# Redesigning a minibinder against an HTH cro/C1-type domain

The target is an HTH cro/C1-type domain-containing protein.

Target sequence: MYHRIRDLREDKDLNQEQLAKLLNISQTTYSRYESGKLDIPTQSLIKLADFYSTSVDYLLNLTDHQKPYPRN

Starting binder: SNYYKLIELSEKEIQEMVDEIFDSIKGELSYDPDEGYSVIIGGEEEDIDMVYVKKFLQRKGMLLSIEQINEIDILLDKKIKKYLQ

Backbone model:
Amino acid sequence: MYHRIRDLREDKDLNQEQLAKLLNISQTTYSRYESGKLDIPTQSLIKLADFYSTSVDYLLNLTDHQKPYPRN
Amino acid sequence: SNYYKLIELSEKEIQEMVDEIFDSIKGELSYDPDEGYSVIIGGEEEDIDMVYVKKFLQRKGMLLSIEQINEIDILLDKKIKKYLQ
């Protein structure tokens, strides 16, 4: 279970429906991605990382370094 | 590019599919503001998400793009919400 996606959303006072709209999915599908009941697609992870200005590794709890890595 | 020949539904066909799926699941619908919609059948809970939609389409022999599966899923959530209001 990856709590960081939920924590980032809550820290910005966003509801699940707003993130679902960002990803062009239903709220129910977004809830399953956020809870880990469904594996989140790679493209959705990239969109969330860009939206929150962080890395996919941070979203997946693979690092505590929130600042995004340089790309290129 | 689309090497595989996916089925593409019209807007009318999308709405017809949404209605067909909804008619198949109406019964013991459940909503949670933090988890979305599910159906309870015989004490078993099943999430009504994009996987639910995908499985329904697979039983009908239909292969749709991810974009149209998500569109059906979005419209289905809206239809269930309206029904429960």
């Amino acid at each position: 279970m990856y709590h960081r996606i939920r924590d980032l959303r809550e820290d910005k006072d966003l509801n699940q429906e707003q993130l679902a709209k960002l990803l062009n999915i239903s709220q129910t599908t977004y809830s399953r991605y956020e809870s880990g009941k469904l594996d989140i697609p790679t493209q959705s992870l990239i969109k969330l990382a860009d939206f929150y200005s962080t890395s996919v590794d941070y979203l997946l709890n693979l690092t505590d370094h929130q600042k995004p890595y340089p790309r290129n | 590019s689309n090497y595989y020949k996916l089925i593409e539904l019209s807007e009318k066909e999308i709405q017809e599919m949404v209605d067909e799926i909804f008619d198949s699941i109406k019964g013991e619908l459940s909503y949670d503001p933090d988890e979305g919609y599910s159906v309870i059948i015989g004490g078993e809970e099943e999430d009504i998400d994009m996987v639910y939609v995908k499985k329904f389409l697979q039983r009908k022999g239909m292969l749709l793009s991810i974009e149209q599966i998500n569109e059906i899923d979005i419209l289905l959530d809206k239809k269930i919400k309206k029904y429960l209001q």

The structures and binding effects described here, however plausible, are computed predictions and not measurements.

## The surface around target Thr28 and Arg32

The first mutant combines Pro33Val, Asp49Glu and Met50Phe in the binder, and the prediction is that it weakens binding. Originally, the Pro33 backbone hydrogen-bonds to target Gln27, Asp49 rests against target Thr28, Thr29 and Arg32, and Met50 meets target Thr29 through packing and a backbone hydrogen bond. The mutant has no reliable placement on the target, so its contacts cannot be read. The starting design stays.

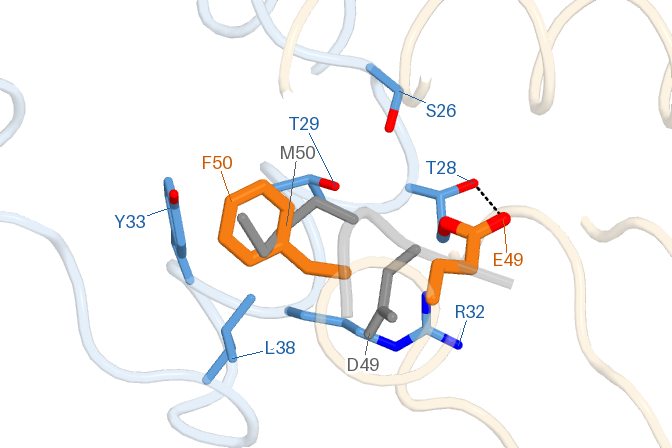
Asp49Glu and Met50Phe near target Thr28, Thr29 and Arg32, with old side chains gray, new ones orange and target residues blue. The close-ups each come from a single predicted structure, whose polar contacts are dashed; a bond that most other predictions lack is treated as absent in the text.

Next come Ile66Met and Asp77Ser in binder helix 3, and predicted affinity improves. Asp77 hydrogen-bonds to target Thr28 and leans on target Ser26, whereas serine only grazes Ser26. Position 66 makes no lasting contact either way. Elsewhere, binder Asp49 gains a salt bridge to target Arg32, while binder Glu35 loses its backbone bond to that arginine and binder Ile74 leaves target Ser26. Burying Asp77's charge may cost more than its hydrogen bonds repay, though neither substitution is tested alone. Both carry forward.

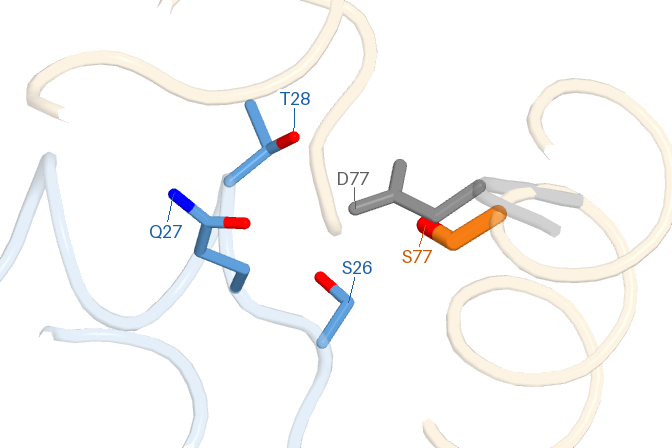
Asp77Ser beside target Ser26, Gln27 and Thr28.

With Asp32Ser, Glu35Asp and Asn70Val, the binder is expected to bind far less tightly than the best design so far. Asp32 and Glu35 only brush the target, but Asn70 hydrogen-bonds to the backbone of target Asn24 and lies against target Ile25. A valine side chain cannot make that bond, which may help explain why no convincing complex emerges.

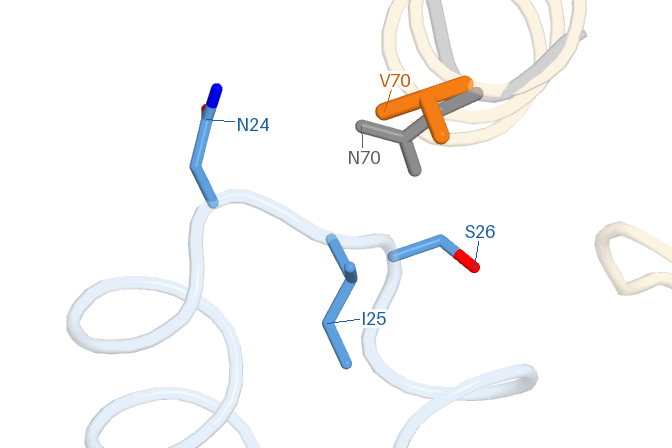
Asn70Val, overlaid on the earlier pose, near target Asn24, Ile25 and Ser26.

The Glu35Lys, Asp47Pro and Leu63Tyr mutant, set against the best design so far, is predicted to be a stronger binder. In strand 3, Pro47 keeps the aspartate's packing against target Arg32 but gives up its salt bridge, so that charge pair appears dispensable. Lys35 skims target Gln16, Thr28 and Ser31 as glutamate does, but no longer touches target Lys37. Loop position 63 stays out of steady contact. These contacts do not explain the gain, but all three substitutions are kept.

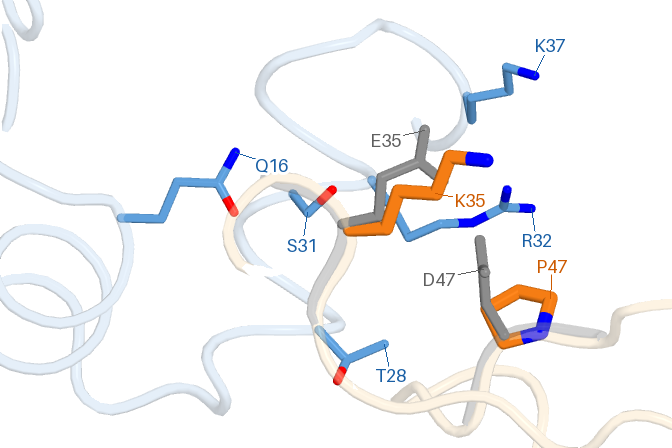
Glu35Lys and Asp47Pro with target Gln16, Thr28, Ser31, Arg32 and Lys37.

## The binder's helices and its 33–36 turn

The mutant carrying Asp23Asn, Ser24Ala and Gln58Glu is computed to enhance affinity. These positions in binder helices 1 and 2 have no stable contact with the target before or after. Binder Asn70's hydrogen bond to the backbone of target Asn24, also seen earlier, appears as a gain in this comparison, so any benefit is probably indirect. This becomes the best design so far.

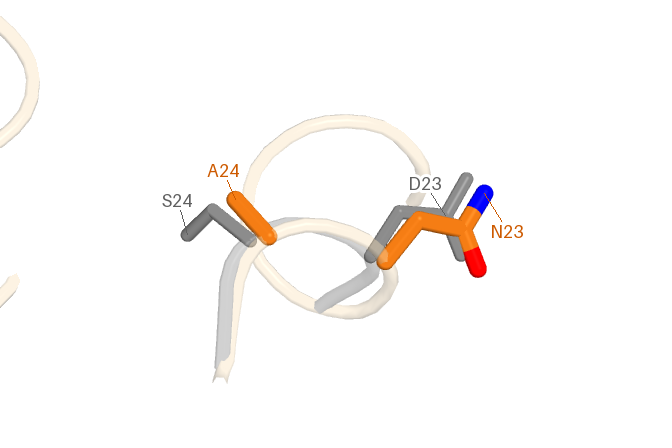
Asp23Asn and Ser24Ala, with no target residue close enough to draw.

For Pro33Ala with Ile74Thr, the prediction is much weaker binding. Alanine preserves the backbone bond to target Gln27. Threonine trades isoleucine's packing against target Asn24 and Ile25 for a hydrogen bond to the Asn24 backbone, while binder Asn70 loses its own bond there. A polar contact may be a poor replacement for nonpolar packing, although losing proline could also loosen the loop.

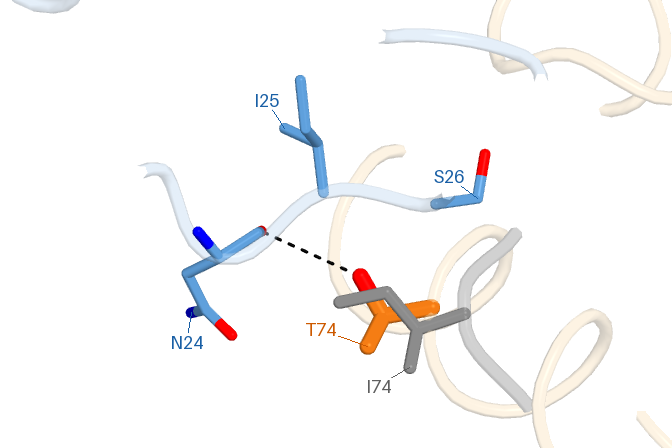
Ile74Thr beside target Asn24, Ile25 and Ser26.

Asp34Pro and Gly36Met follow, and modelled affinity falls sharply. The Asp34 backbone hydrogen-bonds to target Gln16 and Ser31, and Gly36 lightly touches target Gln27 and Thr28. Proline removes the backbone NH, and methionine adds bulk where glycine has no side chain. Either could explain why the mutant finds no dependable fit.

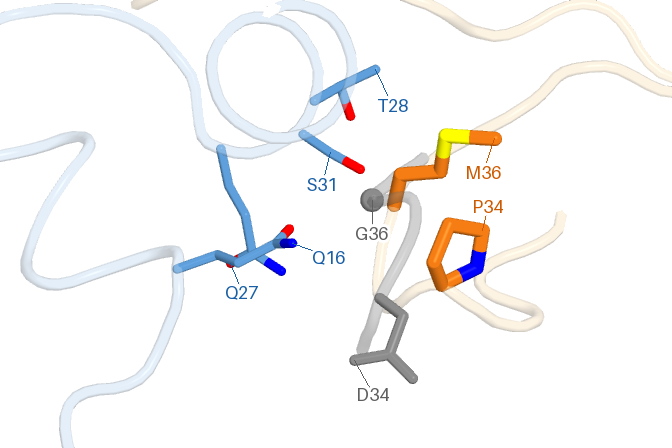
Gly36Met and Asp34Pro near target Gln16, Gln27, Thr28 and Ser31.

With Tyr52Phe, Lys55Arg and Lys78Glu, the binder is expected to hold the target much less tightly. None of the original residues, in helices 2 and 3, contacts the target consistently, yet the mutant cannot be placed with confidence. The contacts offer no explanation.

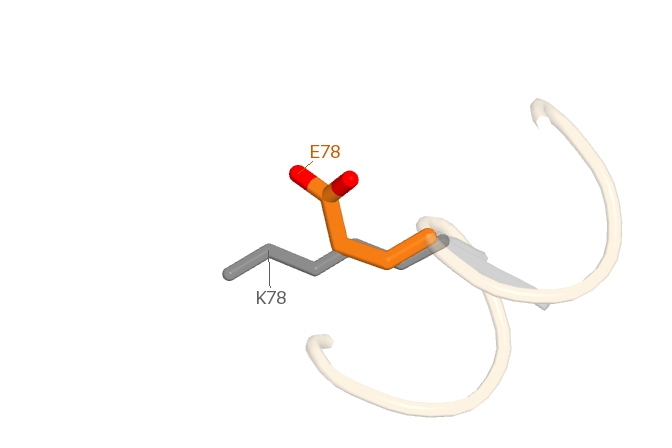
Lys78Glu, overlaid on the earlier pose, with no target residue near enough to show.

Compared with the best design so far, the Pro33Ser, Lys35Leu and Val51Ala mutant is a far weaker binder in the prediction. It alters the loop residue bonded to target Gln27, replaces a marginal lysine contact and shortens the side chain resting on target Leu38. Its position is uncertain, but a floppier loop and lost hydrophobic packing are both plausible causes.

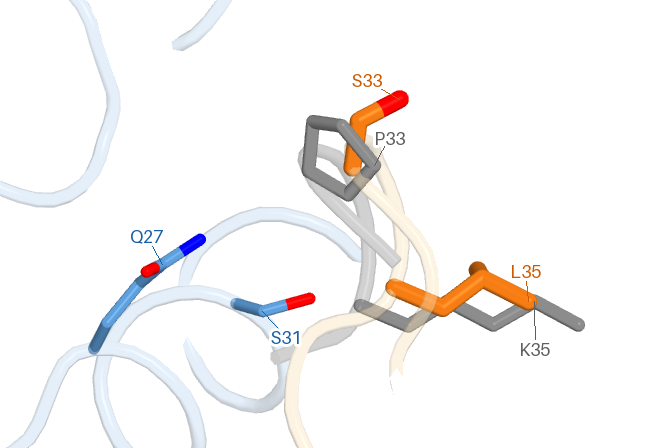
Lys35Leu and Pro33Ser, overlaid on the earlier pose, near target Gln27 and Ser31.

## The loops facing target Gln16, Ser31 and Arg32

Tyr31Thr, Asp34Thr and Ile48Tyr together are computed to reduce affinity greatly. Binder Tyr31, in strand 1, both packs against and hydrogen-bonds to target Gln27, which threonine may be too short to reach. The other substitutions put a branched residue in the loop bonded to target Gln16 and Ser31, and a large ring where Ile48 grazes target Thr28. No clear binding mode remains.

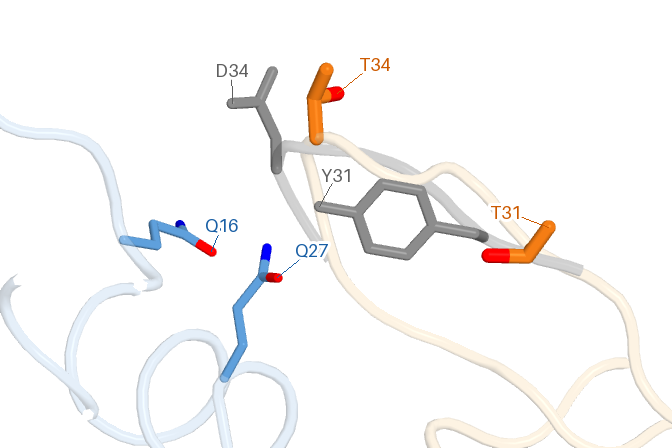
Asp34Thr and Tyr31Thr, overlaid on the earlier pose, near target Gln16 and Gln27.

Pairing Asp34Thr with Asp49Asn is predicted to weaken binding severely. Asparagine is about the size of aspartate but lacks the charge for the salt bridge to target Arg32. With no trustworthy structure, that loss cannot be separated from a possible disturbance of the backbone bonds at binder position 34.

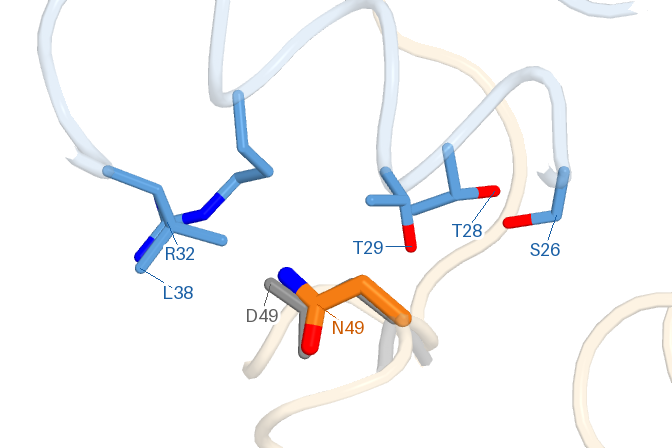
Asp49Asn, overlaid on the earlier pose, near target Thr28, Thr29 and Arg32.

The same positions next take Asp34Glu and Asp49Ser, and predicted affinity drops steeply. Glutamate keeps the charge but lengthens the side chain near target Gln16 and Ser31, while serine offers target Arg32 no counter-charge. Either may matter, and the complex is again unresolved.

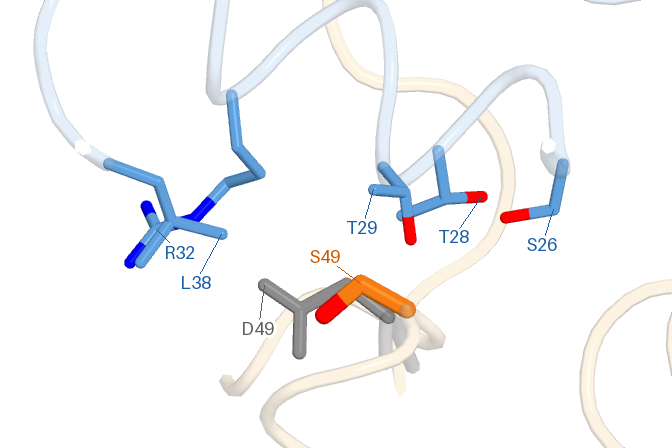
Asp49Ser, overlaid on the earlier pose, near target Thr28, Thr29 and Arg32.

## The stretch from target Asn24 to Thr29

With Gly36Ser, Asp73Gln and Ile74His, binding is expected to be far looser. In the best design so far, Asp73 hydrogen-bonds to target Ser26 and Thr29, whose hydroxyls suit a carboxylate, and Ile74 covers target Asn24 and Ile25. The mutant has no settled position. Glutamine and histidine may spoil this pairing of polar and nonpolar contacts, and serine may crowd target Gln27 and Thr28.

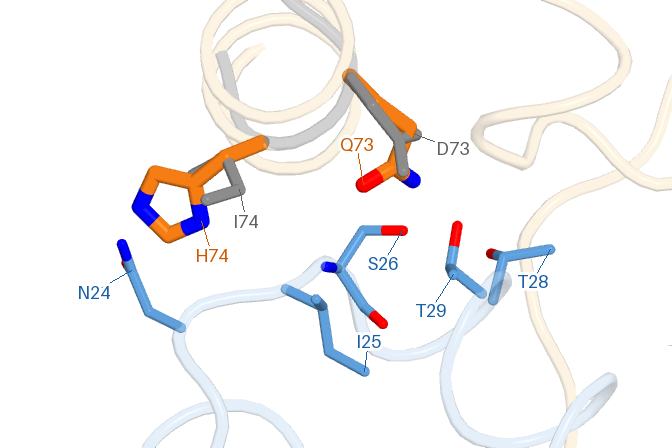
Ile74His and Asp73Gln, overlaid on the earlier pose, near target Asn24, Ile25, Ser26 and Thr29.

The Gly36Tyr, Asp49Thr and Met50Arg mutant is modelled as a much weaker binder than the best design so far. It replaces glycine with a ring, removes the acid paired with target Arg32 and puts a charge where methionine lies against target Thr29. Any of these could account for the lack of a credible complex.

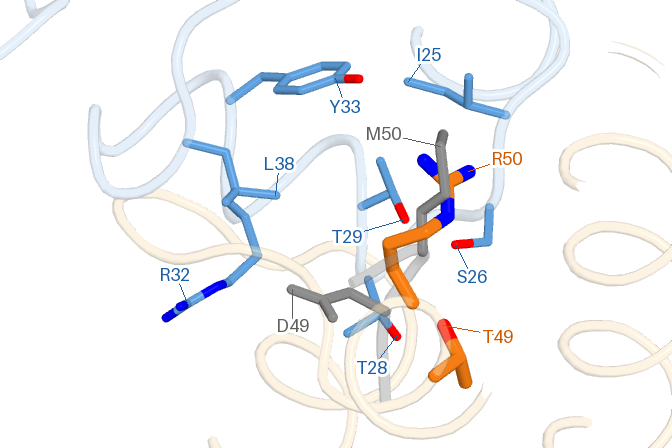
Asp49Thr and Met50Arg, overlaid on the earlier pose, near target Thr29, Arg32, Tyr33 and Leu38.

Asp49Tyr with Asn70Trp is classed by the prediction as strongly affinity-reducing. Large aromatics replace the compact polar side chains that engage target Arg32 and the backbone of target Asn24. No reliable fit is found, perhaps because the rings both crowd the surface and forfeit those interactions.

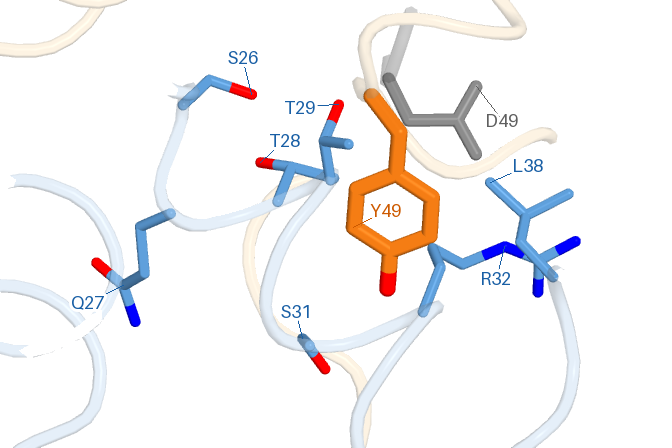
Asp49Tyr, overlaid on the earlier pose, near target Thr28, Thr29 and Arg32.

For Tyr37Gln, Asp49Asn and Ser77Trp, the expectation is a large loss of binding. Binder Tyr37 bonds to target Thr28 through its backbone, which glutamine could in principle also do. However, Asn49 cannot form the salt bridge to target Arg32, and tryptophan may not fit where serine just touches target Ser26. The mutant's placement is too doubtful to separate these effects.

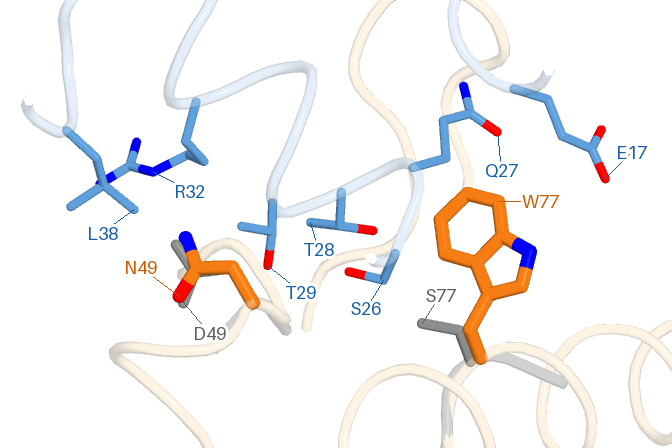
Asp49Asn and Ser77Trp, overlaid on the earlier pose, near target Glu17, Ser26, Thr28 and Arg32.

## What this target wants from a binder

The best design overall carries Asp23Asn, Ser24Ala, Glu35Lys, Asp47Pro, Gln58Glu, Leu63Tyr, Ile66Met and Asp77Ser. It is predicted to bind far better than the start, with a confidently modelled interface.

Final binder: SNYYKLIELSEKEIQEMVDEIFNAIKGELSYDPDKGYSVIIGGEEEPIDMVYVKKFLERKGMYLSMEQINEIDILLSKKIKKYLQ

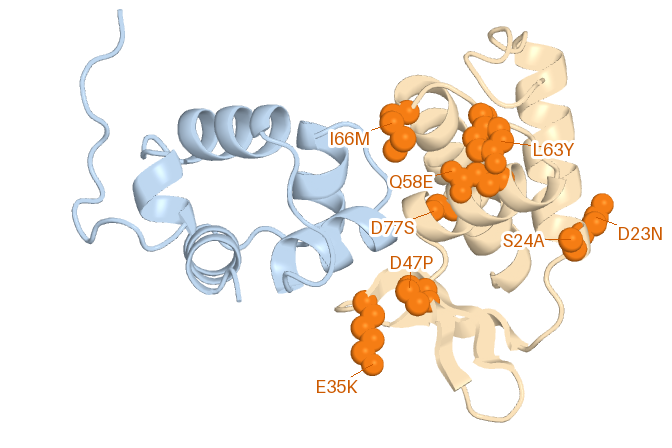
The final complex, with the target pale blue, the binder pale orange and side chains that differ from the start as orange spheres.

The predictions favor a binder that offers backbone hydrogen bonds from Pro33, Asp34 and Tyr37 to target Gln16, Gln27, Thr28 and Ser31, with glycine at position 36 and Tyr31 against target Gln27. They favor a short acid at binder position 49, paired with target Arg32, and nonpolar Pro47, Met50 and Val51 against target Arg32, Thr29 and Leu38, respectively.

Along binder helix 3, the preferred pattern is an amide at 70 for the backbone of target Asn24, a carboxylate at 73 for target Ser26 and Thr29, an aliphatic side chain at 74 for target Ile25, and a small residue at 77. Binder Lys81 adds a salt bridge to target Glu17.

Because every mutant combines substitutions, these individual preferences remain inferences. The predictions argue against reshaping binder positions 33, 34 and 36, replacing Asp49, making position 74 polar, or putting large aromatics at 49, 70 or 77.